Q: Which surface of the target does the binder cover?

A: The target is an Arm DNA-binding domain-containing protein from Tenacibaculum maritimum. The binder, a nanobody, lies across several strands, their neighboring loops and the edge of a helix.

Q: Here is the target: MQGKIFLNTREGQQLKNGAYPLICELTGNGKQKSFSLKMKFLDEEWNYEKQEPKKDKAKILIVRRKKSLLDNLLIKSIDDPKITDHSHLL

And the starting nanobody: QVQLVESVGGLVQPGDSLRLSCAASGPTFYRYVLAWFRQVPGKEREFVSHIAYDGSANYADSVEGRFTISRDSAKRTVYLQMNTLAPEDTAAYYCAARNYHGFSLRQPEQYDSWGQGTLVTVSS

Computed backbone of the complex, before any changes:
Amino acid sequence: MQGKIFLNTREGQQLKNGAYPLICELTGNGKQKSFSLKMKFLDEEWNYEKQEPKKDKAKILIVRRKKSLLDNLLIKSIDDPKITDHSHLL
Amino acid sequence: QVQLVESVGGLVQPGDSLRLSCAASGPTFYRYVLAWFRQVPGKEREFVSHIAYDGSANYADSVEGRFTISRDSAKRTVYLQMNTLAPEDTAAYYCAARNYHGFSLRQPEQYDSWGQGTLVTVSS
Repeated sequence: MQGKIFLNTREGQQLKNGAYPLICELTGNGKQKSFSLKMKFLDEEWNYEKQEPKKDKAKILIVRRKKSLLDNLLIKSIDDPKITDHSHLL
Repeated sequence: QVQLVESVGGLVQPGDSLRLSCAASGPTFYRYVLAWFRQVPGKEREFVSHIAYDGSANYADSVEGRFTISRDSAKRTVYLQMNTLAPEDTAAYYCAARNYHGFSLRQPEQYDSWGQGTLVTVSS
């Protein structure tokens, strides 16, 4: 299983206030799942190179925590091919 | 939308190197995933390489170790350094872009913008 966290900047995904939703995509066994991490950022608030917020330290720590939880899920999926319990990311 | 313009390709000998460049226009270059594809007449476009805005790069097995993708944000340009060229590398090479990260980056239908293509011929 592989997973990525990124701003969903696909055309048509911009929210009413101009922000983009932060999402996680998971892929494995020919399936792909996508779900919101219930955060959103304006384009100018997001550091694309680092994949985290630019300034808000509380939100930076939250995003880094979600990345750590994703990494743990991916590690567990190596030992157990059940890949669907992503509740801790929400 | 981004406009993409590839450099002129060329005719080279086996074992030679060639560097392709692709200039991208548009205000959001910093968030593009950029890719190179190639096509031999009568075949579908084949993935060569992609590079995301976080610097992560990926290569087709047939070119890994010989080709290097890179980007220059100041010049809004993506490069493909092709070393140890073989006749099997003869193709039209296309630059492609899309404005989000994620998966399926090897599939040409996932890219929104394409260059016109440039021919690379490696003599046999």

How do they meet?

A: Binder CDR1 sits by target Asp43 and Tyr48, CDR2 by Tyr48, and CDR3 along the strands carrying Lys4, Phe6 and Glu25 and the loop at Thr9 and Arg10. Nanobody numbering is sequential. All structures and binding changes here are computed, not measured. Each step alters the template, the best design so far.

Q: The first step makes Y53S and F103P. Binder Tyr53 in CDR2 rests on target Tyr48, and Phe103 in CDR3 covers Gln2, Gly3, Lys4, Glu25 and Thr27. Is the variant predicted to be worse at binding than the template?

A: Yes, worse, with no reliable placement on the target. Losing both aromatic rings may remove too much contact.

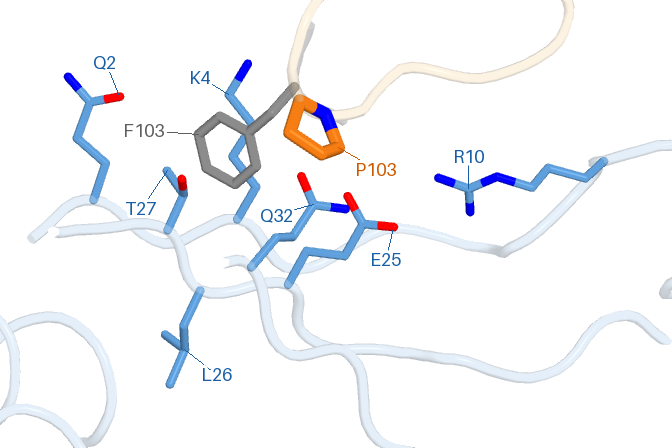
F103P overlaid on the template's pose near target Lys4, Glu25 and Thr27, with the old side chain gray, the new orange and target residues blue. Only one of the repeated predictions is pictured each time, with dashes for its possible hydrogen bonds; the description keeps to bonds found in a majority of the models.

Q: Next come R31M and Y53F. Binder Arg31 in CDR1 forms a salt bridge with target Asp43 and touches Thr9 and Tyr48, Tyr53's partner. Is the variant expected to hold on as well as before?

A: No, less well, and its position is uncertain. Methionine cannot pair with Asp43's charge, a plausible cost, though Tyr53's lost hydroxyl could also matter.

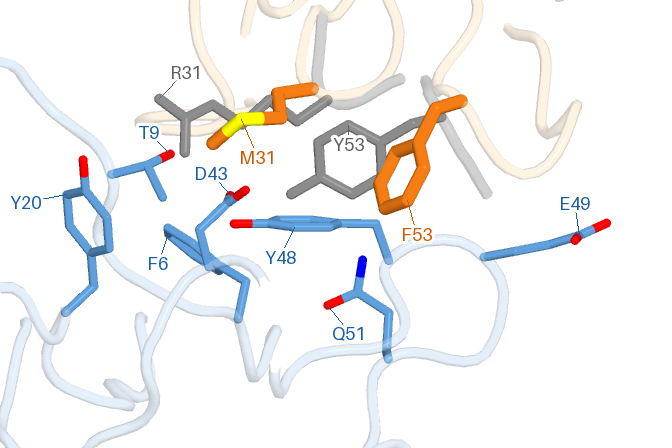
R31M and Y53F on the template's pose, near target Asp43 and Tyr48.

Q: Now Y53F comes with D54Y. Binder Asp54, beside Tyr53, only grazes target Tyr48 and Glu49. Does predicted binding rise?

A: No, it falls, and no convincing complex emerges. A bulky ring at 54 may crowd this loop, but Y53F could share the blame.

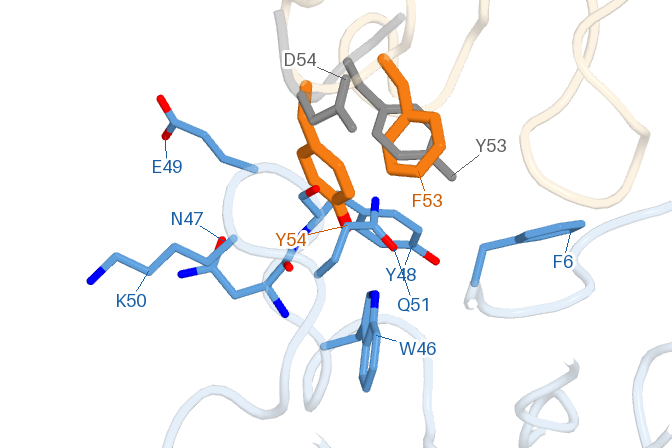
D54Y and Y53F on the template's pose, near target Tyr48 and Glu49.

Q: Take Y100H and F103H in CDR3. Binder Tyr100 lies against target Arg10, and Phe103 across the strands. Do they improve or worsen modelled binding?

A: They worsen it, leaving the pose unresolved. Smaller, more polar rings may cover these surfaces less well.

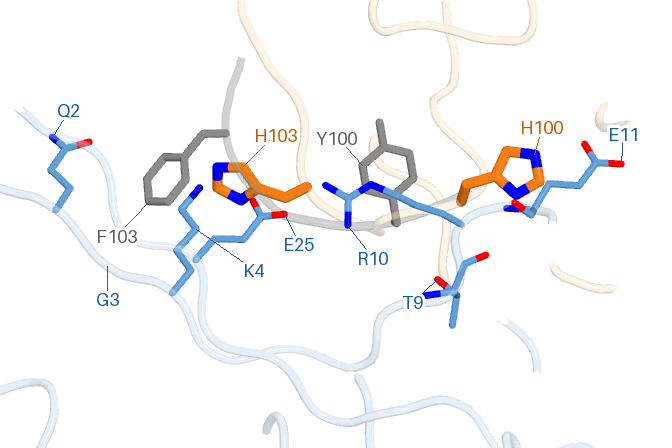
F103H and Y100H on the template's pose, near target Lys4, Arg10 and Glu25.

Q: With R31L and L105M, binder Arg31 is the one paired with target Asp43, while Leu105 in CDR3 just brushes Lys4. Would the variant be predicted to bind less well?

A: Yes, less well, with no dependable pose. Another uncharged residue at 31 suggests the salt bridge matters, though neither substitution is tested alone.

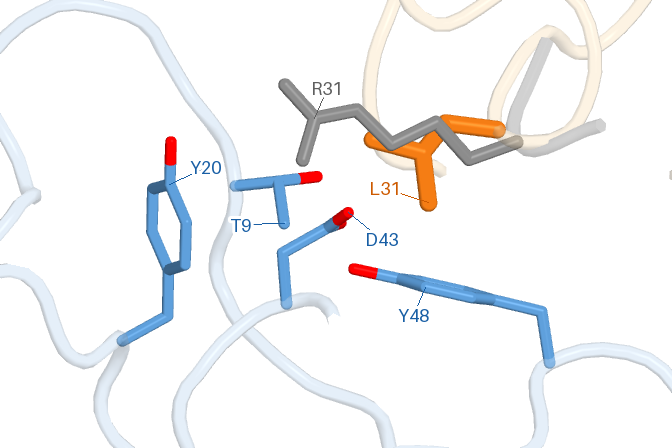
R31L on the template's pose, near target Asp43 and Tyr48.

Q: Next, Y53S joins H101Q. Binder Tyr53 contacts target Tyr48, and His101 in CDR3 contacts Lys4 and Phe6. Is predicted binding worse?

A: No, it is better, and this becomes the template. Ser53 still touches Tyr48 and hydrogen-bonds to its backbone and to Gln51. Gln101 keeps Phe6 and makes a backbone hydrogen bond with Lys4. Binder Tyr100 now meets Phe6 and hydrogen-bonds to Glu25, while Arg98 nears target Arg10. CDR3 may be better seated, but the credit belongs to the pair.

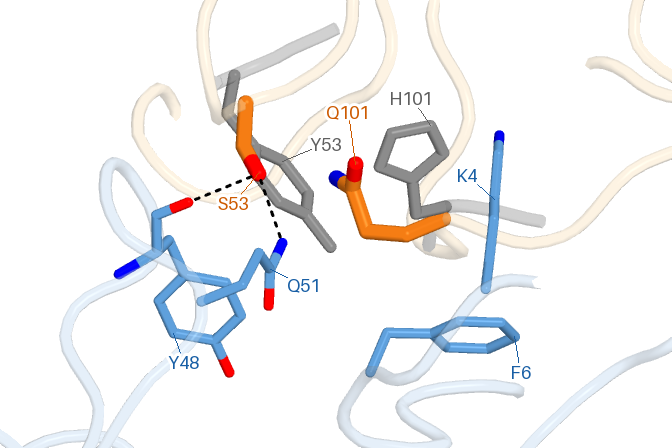
Y53S and H101Q with target Lys4, Phe6, Tyr48 and Gln51.

Q: Then R31S and S53Q. Binder Arg31 holds target Asp43 and Tyr48, and Ser53 bonds to Tyr48 and Gln51. Is the variant expected to hold on as well?

A: No, far less well, and it has no trustworthy placement. Serine gives up the salt bridge, and glutamine may be too long for Ser53's close fit.

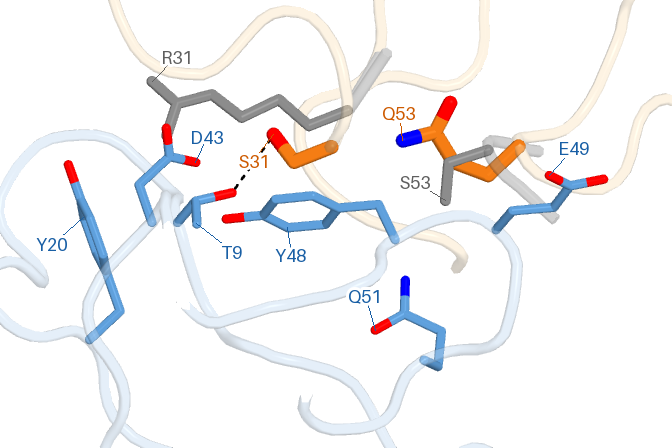
R31S and S53Q with target Asp43, Tyr48 and Gln51.

Q: Consider Y30H and F103P. Binder Tyr30 in CDR1 hydrogen-bonds to target Asp43 and leans on Tyr48. Phe103 spans the strands, with a backbone hydrogen bond to Glu25. Does computed binding rise?

A: Yes, it rises, and both carry forward. His30 preserves Tyr30's contacts. Pro103 touches Gly3, Lys4, Glu25 and Thr27, without the Gln2 contact or backbone bond. Ser53's hydrogen bonds go, as does Arg98's approach to Arg10. The contacts don't explain the gain. Proline may stiffen the loop usefully here, though it loses in the first step's setting.

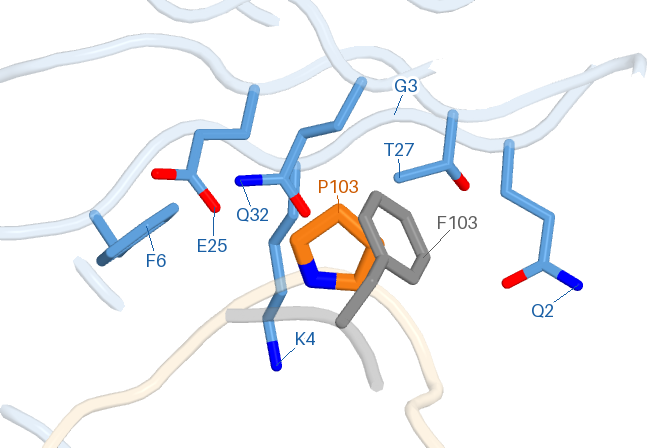
F103P with target Gly3, Lys4, Glu25 and Thr27.

Q: What about N99D and S104N in CDR3? Binder Asn99 makes a backbone hydrogen bond with target Thr9, and Ser104 one with Gln2. Is the predicted effect better or worse binding?

A: Much worse. Asp99 keeps its bond, but Asn104 only skims Gln2 and Thr27, and Pro103 leaves Gly3. Ser53's hydrogen bonds return and Gln101 gains one to Lys4, without making up the loss. The larger residue at 104 may disturb this end of the loop.

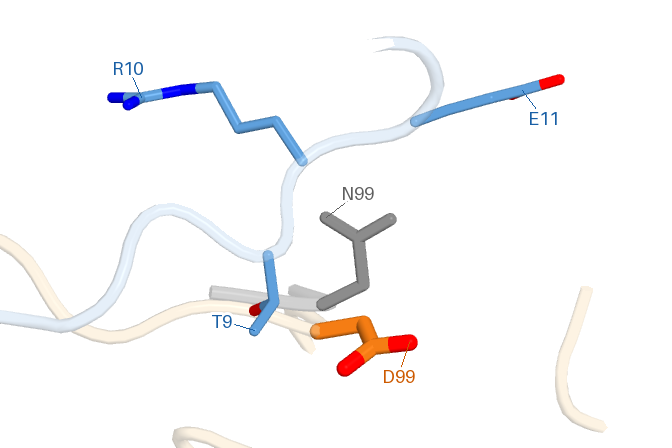
N99D with target Thr9, Arg10 and Glu11.

Q: Now N99D comes with V33T. Binder Asn99 bonds to target Thr9, while Val33 in CDR1 has no lasting contact. Would modelled binding be weaker?

A: No, stronger, making this the template. Asp99 hydrogen-bonds to Thr9, and Thr33 stays off the target. Binder Asp54 gains contact with Gln51 and Arg98 settles against Arg10, while Pro103 loses Gly3 and Thr27. Asp99's negative charge may ease the meeting of those arginines, or Thr33 may act indirectly. This also casts suspicion on S104N in the previous step.

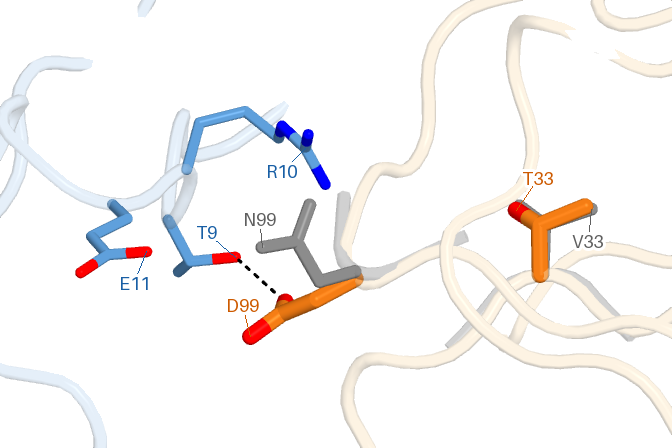
N99D and V33T near target Thr9 and Arg10.

Q: Next are H30Q and Y100I. Binder His30 engages target Asp43 and Tyr48. Tyr100 touches Phe6 and Arg10 and hydrogen-bonds to Glu25. Is the variant predicted to be worse?

A: Yes, far worse, with no settled pose. Both rings are gone, and isoleucine has no hydroxyl for Glu25. Either change could be responsible.

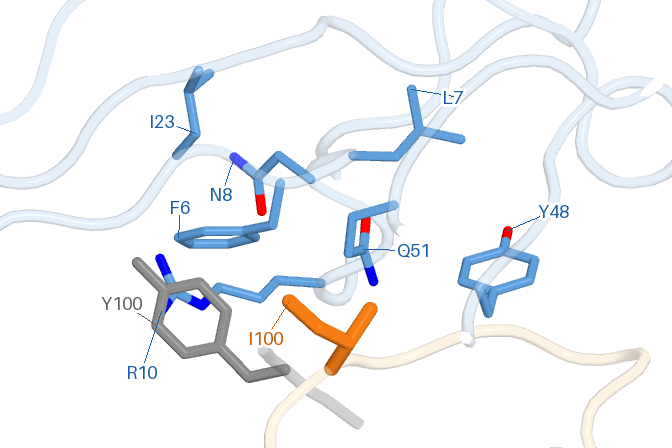
Y100I with target Phe6, Arg10 and Ile23.

Q: Take Y32L and S104N. Binder Tyr32 in CDR1 has no persistent contact, and Ser104 now rests on target Thr27. Is the variant expected to hold on as well?

A: No, less well. Neither new residue keeps in touch with the target. Ser53 regains its hydrogen bonds, but His30 loses packing on Asp43, Asp54 on Gln51 and Arg98 on Arg10. Such scattered changes suggest the whole binder shifts.

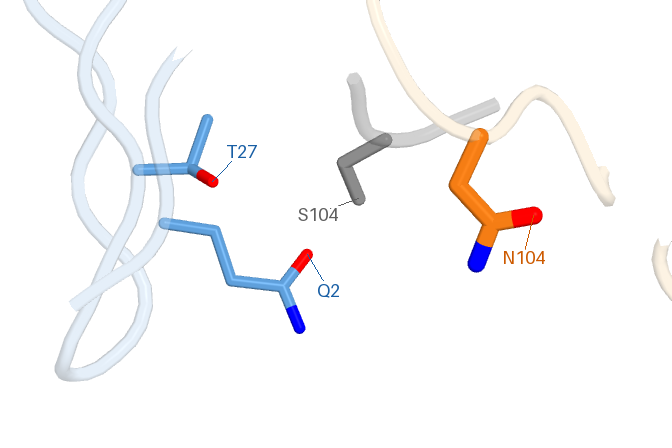
S104N near target Gln2 and Thr27.

Q: Then A52Y and R98N. Binder Ala52 in CDR2 scarcely reaches target Lys4, and Arg98 in CDR3 lies against Arg10 despite their like charges. Does predicted binding rise?

A: No, it falls sharply. Tyr52 presses on Lys4, Asp99 packs against Thr9 and Ser53's bonds reappear, but Asn98 loses Arg10. Lys4 also loses its salt bridge with binder Asp54 and backbone bond with Gln101, and His30 loosens from Asp43. The new ring may displace Lys4's better partners.

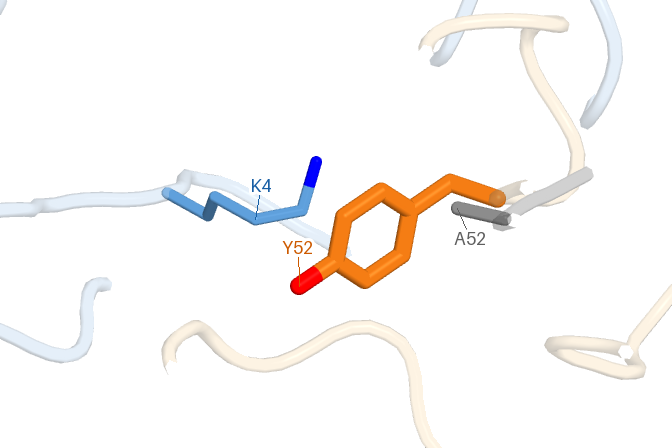
A52Y with target Lys4.

Q: What of S104N with Q110L? Binder Ser104 touches target Thr27, while Gln110 in CDR3 makes no steady contact. Do they improve or worsen computed binding?

A: They worsen it greatly, and the binder cannot be placed with confidence. Every variant carrying Asn104 loses, suggesting serine fits better, though Leu110 may contribute.

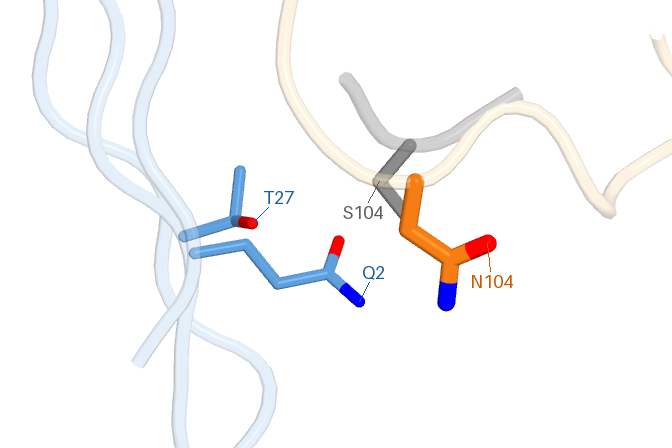
S104N on the template's pose, near target Gln2 and Thr27.

Q: Now R98Q and G102M. Binder Arg98 contacts target Arg10, and Gly102 in CDR3 lightly meets Lys4, Phe6 and Glu25. Would the variant be predicted to bind less well?

A: Yes, far less well, with no reliable pose. Methionine may not fit where glycine passes the strands. Removing Arg98's like charge again brings no evident benefit, perhaps because its packing matters.

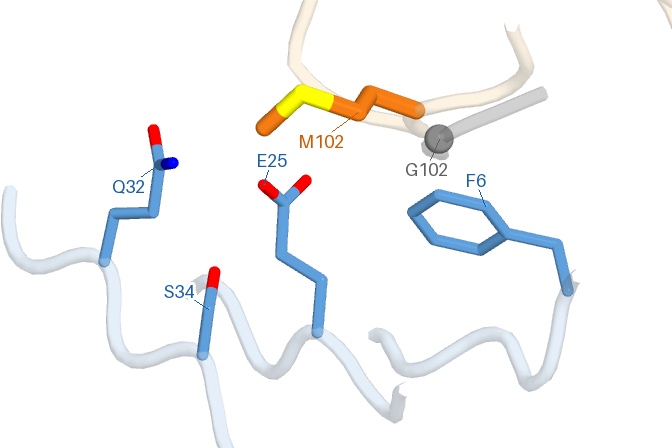
G102M with target Phe6, Glu25 and Gln32.

Q: Consider D54N and Y100S. Binder Asp54 pairs with target Lys4 and touches Glu49 and Gln51. Tyr100 contacts Phe6, Arg10 and Glu25. Is predicted binding worse?

A: Yes, much worse, and no credible complex forms. Asparagine lacks the charge for Lys4 and serine lacks tyrosine's ring and reach, so both are plausible causes.

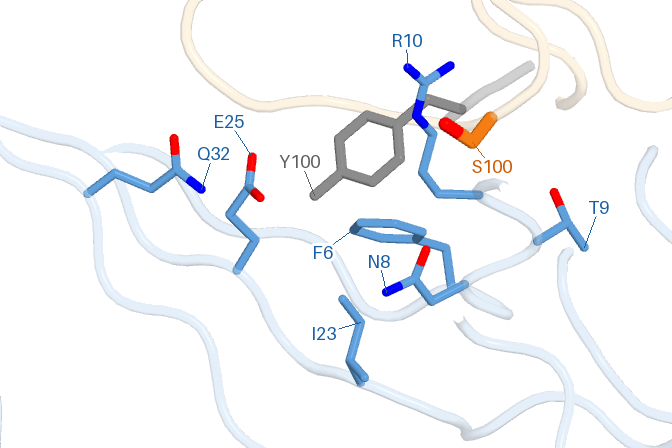
Y100S on the template's pose, near target Phe6, Arg10 and Glu25.

Q: Which design is best overall?

A: The template from the tenth step, carrying Y30H, V33T, Y53S, N99D, H101Q and F103P. It is predicted to bind far better than the start, with a confidently modelled interface.

Its sequence is: QVQLVESVGGLVQPGDSLRLSCAASGPTFHRYTLAWFRQVPGKEREFVSHIASDGSANYADSVEGRFTISRDSAKRTVYLQMNTLAPEDTAAYYCAARDYQGPSLRQPEQYDSWGQGTLVTVSS

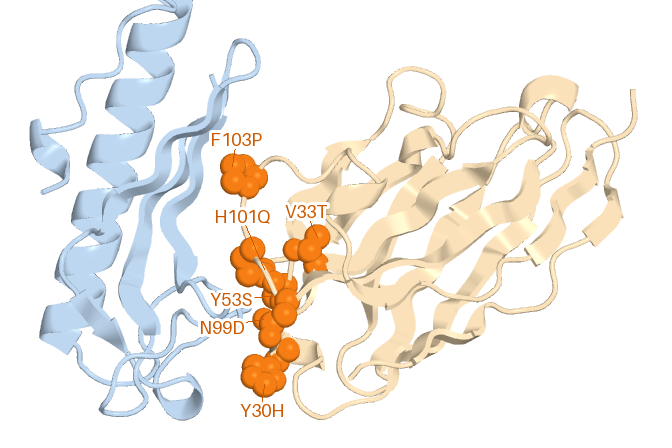
The final complex, with the target pale blue, the binder pale orange and side chains differing from the start as orange spheres.

Q: What does this target want from a binder?

A: The predictions favor a hydrogen-bonding ring at binder position 30 and arginine at 31 for target Asp43 and Tyr48, a small serine at 53 against Tyr48, and aspartate at 54 for Lys4. In CDR3 they favor Arg98 against target Arg10, Asp99 bonding to Thr9, and Tyr100 spanning Phe6, Arg10 and Glu25. Gln101 and compact Gly102, Pro103 and Ser104 then follow the strands.

They disfavor removing the charge at 31, 54 or 98, replacing Tyr100, and adding bulk at 52, 102 or 104. Extra hydrogen bonds alone are no guide, since Ser53's recur in losing variants. Because substitutions come in pairs, each single-position preference remains an inference.